Interviewer: The starting design is an antibody Fv against TsaE, a tRNA threonylcarbamoyladenosine biosynthesis protein from Nautiliaceae.

The target is: MRIEVNSLEDLNKVTECIKKSGKNIVILSGTLGSGKTTLVKEFVKNEGLNDTVTSPTFAIQNIYADTVYHYDLYNKGSGEFLALGMLEELEKDGWHFLEWGEGLEEVLKTYGLDYLKIKITIDGNKRVYECLN

The antibody is: VH: EVQLVESGGGLVQPGGSLRLSCAASGFTFSSYAMNWVRQAPGKGLEWVGQINKFKKDDTTHYAESVKGRFTISRDDSKNSLYLQMNSLKTEDTAVYYCARAQIKFSFNIEYWGQGTTVTVSS VL: DIVMTQTPLSLSVTPGQPASISCKSSQSIPPDFAKLAINWVLQKPGQSPQRLIYELSKRDSGVPDRFSGSGSGTDFTLKISRVEAEDVGVYYCMQGYLTPTFGQGTKLEIK

Co-folded model of the target and the binder:
Amino acid sequence: MRIEVNSLEDLNKVTECIKKSGKNIVILSGTLGSGKTTLVKEFVKNEGLNDTVTSPTFAIQNIYADTVYHYDLYNKGSGEFLALGMLEELEKDGWHFLEWGEGLEEVLKTYGLDYLKIKITIDGNKRVYECLN
Amino acid sequence: EVQLVESGGGLVQPGGSLRLSCAASGFTFSSYAMNWVRQAPGKGLEWVGQINKFKKDDTTHYAESVKGRFTISRDDSKNSLYLQMNSLKTEDTAVYYCARAQIKFSFNIEYWGQGTTVTVSS
Amino acid sequence: DIVMTQTPLSLSVTPGQPASISCKSSQSIPPDFAKLAINWVLQKPGQSPQRLIYELSKRDSGVPDRFSGSGSGTDFTLKISRVEAEDVGVYYCMQGYLTPTFGQGTKLEIK
């Protein structure tokens, strides 16, 4: 499903795709500043949560109300994530958003850990979200 | 002390079936992925498959050479791993090892059992 | 599947001399994963396989410090600084990055 996002109302189409996917592990793919953290922020808001959402670029994990788990693998990468045993965190009930999580795709597939990929691209002045179920 | 003890090996004709068991002790069995690895006479090691669990669901993986013929299962309440082998071929003749992964989500093997011998011969 | 190719397949060594075993993967293993997923396994005569080196370079419990593992990309090496009689057996490299694959084995014998 391809969604052109020009407003926060458009972004809600992406959050609805996530909820309808039946998958609670979500890999966010896109360049720096493409809208990965903004999507997590809108998702947290739509769940009725008041948490301040910031990307955990150096901390690797932020948790919002014990229901949304937010990861950023930009600096520490997939290897550190695995070395810390963080795959077990993905078993916790709730939503798991992995910014820069592409390096884990082969590992997740190999272990049979089902996930949804959201690919964010910038096409001219437009942000395009692909919900790759 | 971690212990893995395989049993159920024996002589079987081609096309037959055999069920191997592995009794595990000395660790929390449910916390680890479990593997079967085989070694044909005079040959190297060949991974057969793994069983893991994600949330409440068993997840299994098989080498292409055994897919559709072998089924891995586990009973965490009995600390037991099983390998059901159907439609056996002479090339399945091997020592079969039960092997524990290093951690729950890992294909790295830390501990090996003693092995049980399966001979598929007419 | 990632194919692991060992050289040599057989090695005859005088006690006290060094030995080196090479293992090459059919595809590059990302550095972060190589640190986690390259293992060496020893099978002594008449015994089950046992882990020797894990996480690329870490010695398992009870493994003497004359054993060392290293490598990156496609090239991985096990070294024994001084071979002893108890080192005889077949050495396998193994990758656990994806579904596991083993090298063909290197049989180490004493001259």

How does it sit?

Designer: The structures and binding effects here are all computed, so they may be mistaken. H: and L: mark the antibody's heavy and light chains, each numbered sequentially, and target residues have no prefix.

In CDR-H3, H:F105 lies against L87, E88, E91 and Y111, H:F107 meets T110 and Y111, and H:K104 forms a salt bridge with E91. CDR-H2 sits beside E91 and L113, while CDR-L1 covers the helix from S78 to A83.

Interviewer: What does H:F54N do?

Designer: H:F54, in CDR-H2, rests against L90, E91 and L113. The swap gives a large predicted loss, and the mutant cannot be placed reliably on the target. Giving up a ring beside the leucines, with no other change to compensate, probably costs too much nonpolar contact. The starting design remains the current lead.

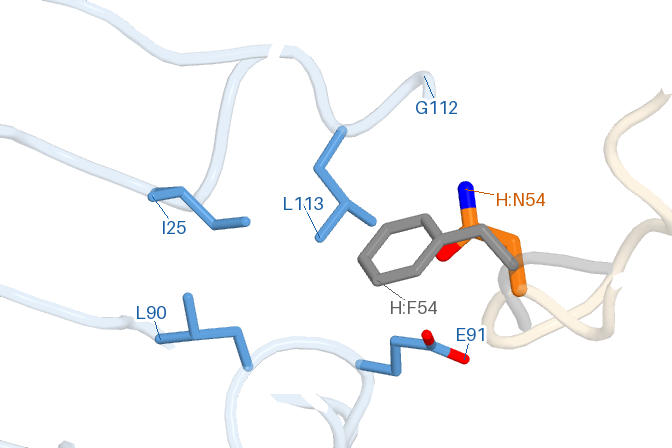
H:F54N near L90, E91 and L113, with the old side chain gray, the new one orange and target residues blue. The close-ups each come from a single predicted structure, whose polar contacts are dashed; the discussion ignores those that don't recur across predictions.

Interviewer: And H:A33G+H:A101T?

Designer: These alanines, in CDR-H1 and CDR-H3, make no lasting contact with the target. The pair is predicted to strengthen binding and becomes the current lead. The new residues make no lasting contact either, and the backbone of H:F105 loses a hydrogen bond to Y111. Contacts don't explain this gain, though a change in loop shape might.

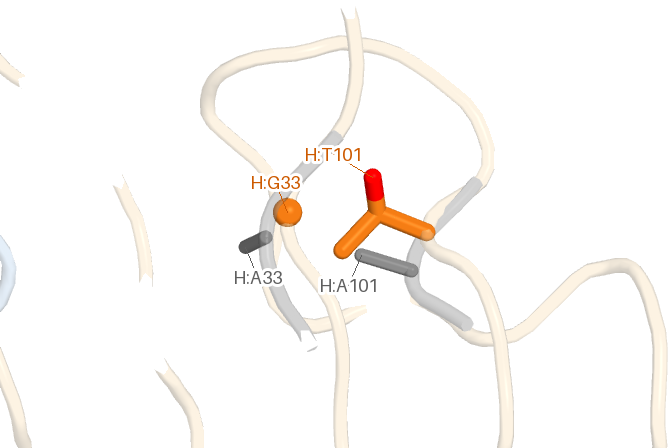
H:A33G+H:A101T, with no target residue near enough to draw.

Interviewer: What about H:K55E+L:D32T?

Designer: H:K55 touches E91 and hydrogen-bonds to it through its own backbone, while L:D32 in CDR-L1 just grazes G77, S78 and G79. The predicted loss is large, so neither swap stays. No dependable bound arrangement emerges. A glutamate beside E91 could cause charge repulsion, but the light-chain swap may also contribute.

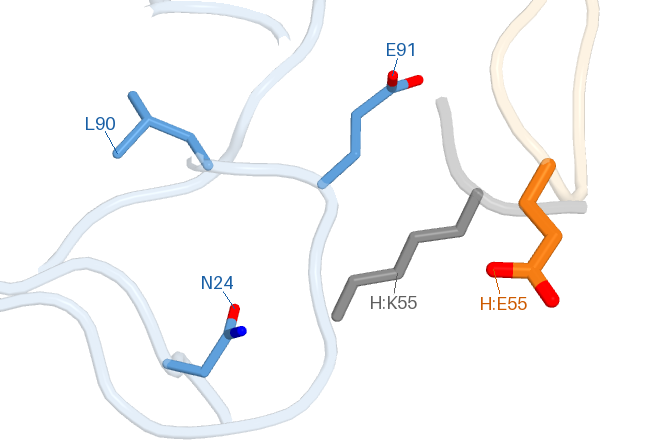
H:K55E beside N24, L90 and E91.

Interviewer: How does H:F54M fare?

Designer: It replaces the ring lying on L90, E91 and L113, and is predicted to weaken binding, so the current lead stands. Methionine keeps E91 and L113 and reaches Y111, but loses L90. A flexible chain may fill this patch less well than a flat ring, even though both are hydrophobic.

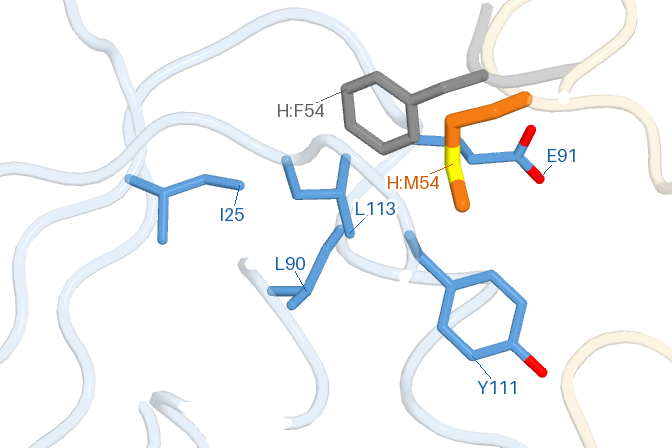
H:F54M among L90, E91, Y111 and L113.

Interviewer: What happens with H:T59Y+H:K104I?

Designer: H:T59 in CDR-H2 only brushes Y111, whereas H:K104 lies along E88 and pairs with E91. This mutant shows a large predicted loss and is dropped. Its position on the target is uncertain. Isoleucine cannot form the salt bridge, and tyrosine may crowd the region around Y111, so either could be responsible.

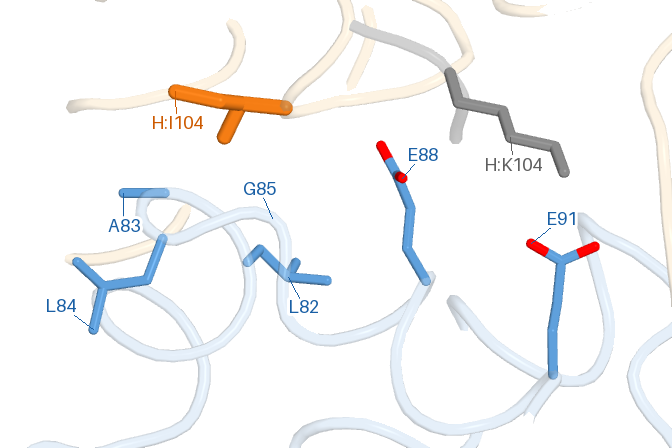
H:K104I near E88 and E91, with the mutant laid onto the earlier design's pose.

Interviewer: And H:F105Y?

Designer: The phenylalanine contacts L87, E88, E91 and Y111. Predicted binding is essentially unchanged, and the current lead keeps H:F105. Tyrosine holds the same neighbours and adds a hydrogen bond to E91. Elsewhere, H:T59 and L:D32 gain hydrogen bonds to the target backbone, but H:K55 loses its bond to E91 and the framework residue H:H61 leaves Y111. These changes may simply cancel.

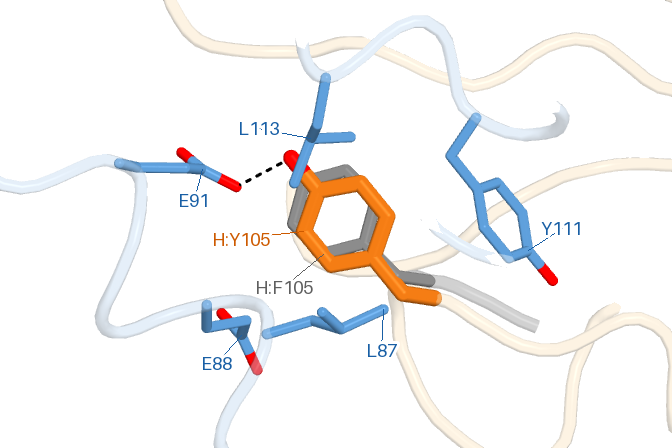
H:F105Y among L87, E88, E91 and Y111.

Interviewer: What comes of H:F54M+H:F107Y?

Designer: H:F54 covers L90, E91 and L113. H:F107 touches T110 and Y111, and its backbone hydrogen-bonds to Y111. The result is a predicted loss, and neither swap is kept. Methionine now touches only L113 and tyrosine only T110, although H:N52 picks up Y111. Thinner packing is a plausible cause, but H:F54M is a predicted loss by itself, so the tyrosine's part is unclear.

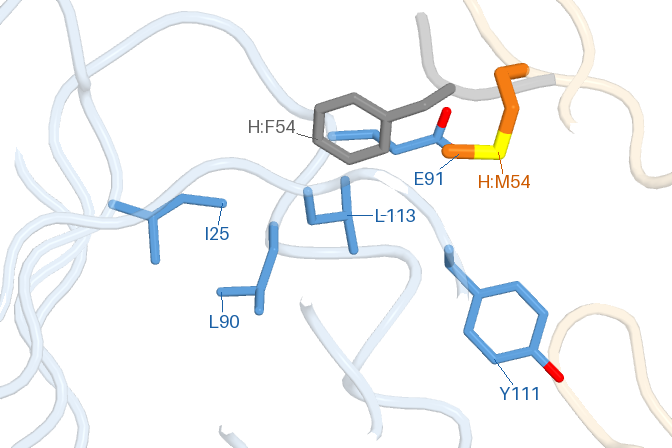
H:F54M near L90, E91, Y111 and L113.

Interviewer: How about H:F54N+L:F33Y?

Designer: H:F54 again starts on L90, E91 and L113, while L:F33 in CDR-L1 lies against S78, L82 and V107. Together the swaps give a predicted gain, making this mutant the current lead.

H:N54 hydrogen-bonds to the backbone of Y111 and G112, and L:Y33 to that of G103 while staying on S78 and L82. H:K55 adds a salt bridge to D93 and a bond to the E91 backbone. H:N52 moves against Y111 as H:H61 and H:F107 lose their packing there.

H:F54N alone is a large predicted loss in the starting design, so context matters. The tyrosine may steady an arrangement in which asparagine finds backbone partners, though H:A33G+H:A101T is now present too and could contribute.

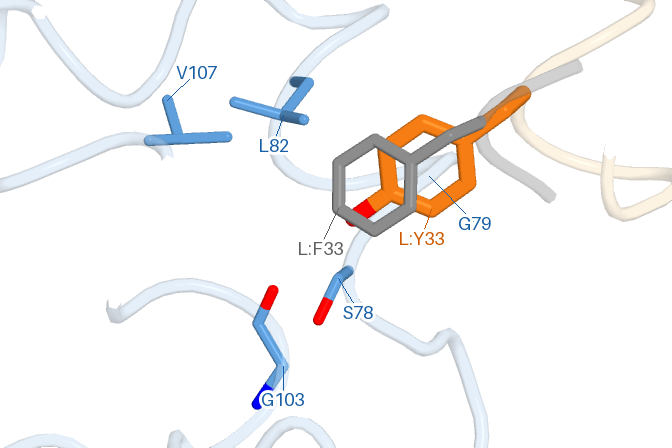
L:F33Y near S78, L82, G103 and V107.

Interviewer: What does H:F105G do?

Designer: In the current lead, that ring nestles among L87, E88, E91, Y111 and L113. Removing it is predicted to weaken binding sharply, so H:F105 stays. The mutant has no trustworthy placement. Glycine probably leaves a hole in the middle of the interface and may loosen the loop as well.

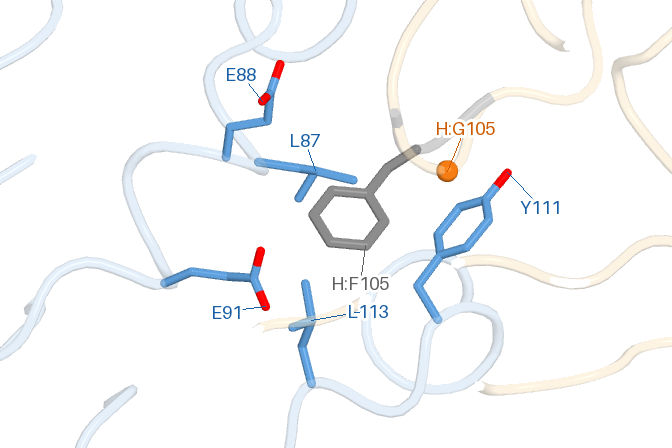
H:F105G near L87, E88, E91 and Y111, with the mutant laid onto the earlier design's pose.

Interviewer: And H:K104L+L:Y33Q?

Designer: The lysine touches E88 and pairs with E91, and the tyrosine touches S78 and L82 and bonds to the G103 backbone. A large predicted loss follows, and the current lead holds.

Leucine still meets E88 but has no salt bridge, while glutamine only hydrogen-bonds to S78. H:N54 trades its backbone partners for E91, and contacts around Y111 rearrange. Losing both a charge pair and an aromatic ring likely matters, but their shares cannot be separated.

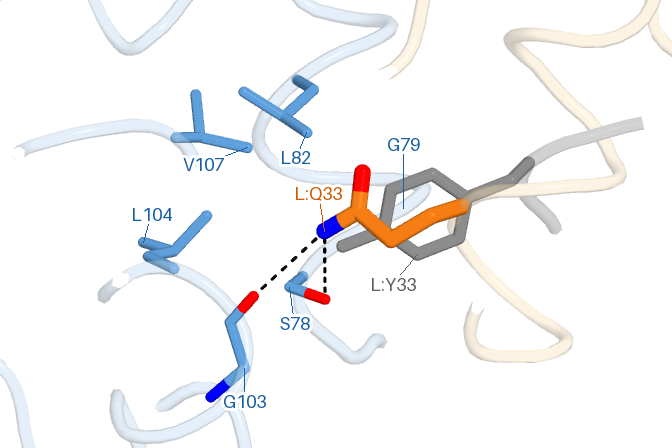
L:Y33Q near S78, L82, G103 and V107.

Interviewer: What about L:L36V?

Designer: This CDR-L1 leucine sits against G79, L82 and A83. Valine brings a predicted gain and joins the current lead. It keeps G79 and A83 but gives up L82. Meanwhile H:I103 reaches A83, L:Y33 reaches V107, and H:F105 leaves L113. The shorter side chain may let its neighbours settle closer to the target's helices.

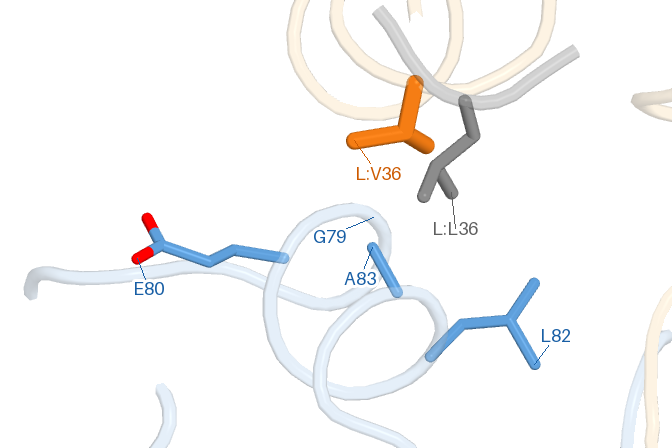
L:L36V beside G79, L82 and A83.

Interviewer: How does L:Y33F+L:V36L compare?

Designer: L:Y33 now contacts S78, G79 and V107 and bonds to the G103 backbone, while L:V36 touches G79 and A83. Reverting both is predicted to weaken binding, so tyrosine and valine remain. Both restored residues touch L82, but the G103 bond disappears, as does the contact between H:I103 and A83. That fits a role for the hydroxyl and the smaller side chain, without isolating either.

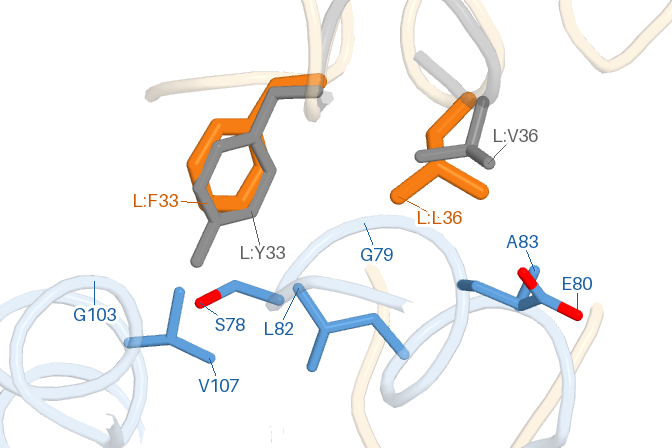
L:Y33F+L:V36L near S78, G79, L82, A83 and G103.

Interviewer: What happens with L:P100A?

Designer: This CDR-L3 proline has no persistent contact with the target. The swap yields a predicted gain and is carried into the current lead. Alanine makes no steady contact either, but nearby L:L98 now meets E106 and V107, and H:F107 regains Y111. Releasing proline's backbone constraint may help these residues fit.

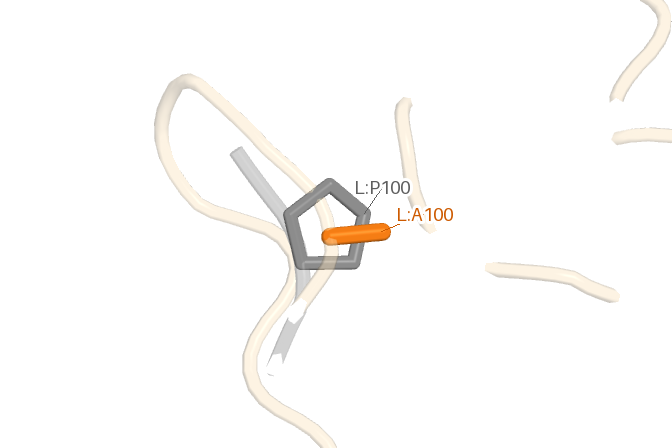
L:P100A, with no target residue near enough to draw.

Interviewer: And H:K104R?

Designer: The lysine still lies along E88 and forms its salt bridge with E91. There is no appreciable predicted change, so lysine stays. Arginine also lies along E88 and makes its salt bridge there instead. This acidic patch seems to accept either positive side chain.

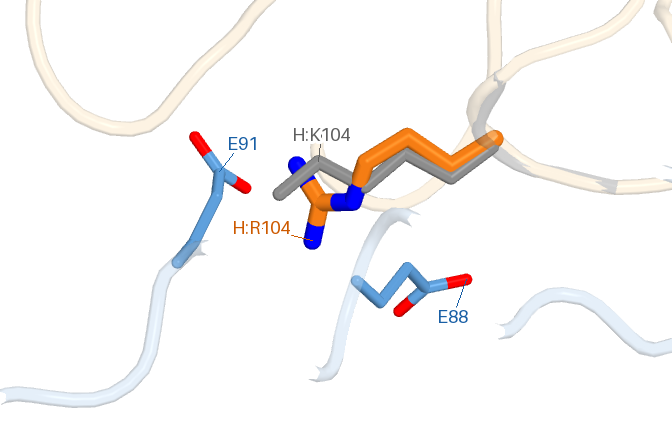
H:K104R beside E88 and E91.

Interviewer: Which design comes out best overall?

Designer: The one carrying H:A33G+H:F54N+H:A101T+L:F33Y+L:L36V+L:P100A. It shows a large predicted gain over the start, and its interface is modelled with confidence, including a further salt bridge from H:K56 to D114.

Its sequence is: VH: EVQLVESGGGLVQPGGSLRLSCAASGFTFSSYGMNWVRQAPGKGLEWVGQINKNKKDDTTHYAESVKGRFTISRDDSKNSLYLQMNSLKTEDTAVYYCARTQIKFSFNIEYWGQGTTVTVSS VL: DIVMTQTPLSLSVTPGQPASISCKSSQSIPPDYAKVAINWVLQKPGQSPQRLIYELSKRDSGVPDRFSGSGSGTDFTLKISRVEAEDVGVYYCMQGYLTATFGQGTKLEIK

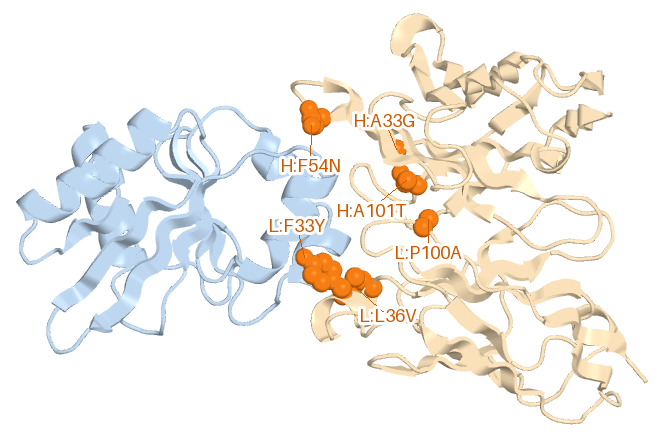
The whole final complex, with the target pale blue, the binder pale orange and side chains that differ from the start as orange spheres.

Interviewer: So what does this target want from a binder?

Designer: The predictions favor an aromatic centre with positive charges beside it. Phenylalanine or tyrosine at H:105 fits between L87, E88, E91 and Y111, with H:F107 alongside on T110 and Y111. Lysine or arginine at H:104 suits E88 and E91, while H:K55 and H:K56 meet D93 and D114.

Around that centre, they favor hydrogen bonds to the target backbone from L:Y33 and H:N54 taken together, a compact valine at L:36, and alanine over proline at L:100. The H:G33 and H:T101 pair is also favored, despite making no steady contact.

They argue against stripping the ring from H:105, putting methionine at H:54, or introducing asparagine there on its own. Mutants that make H:104 hydrophobic or H:55 acidic also show large predicted losses, though each carries a second swap, so keeping those positions positive is the safer choice.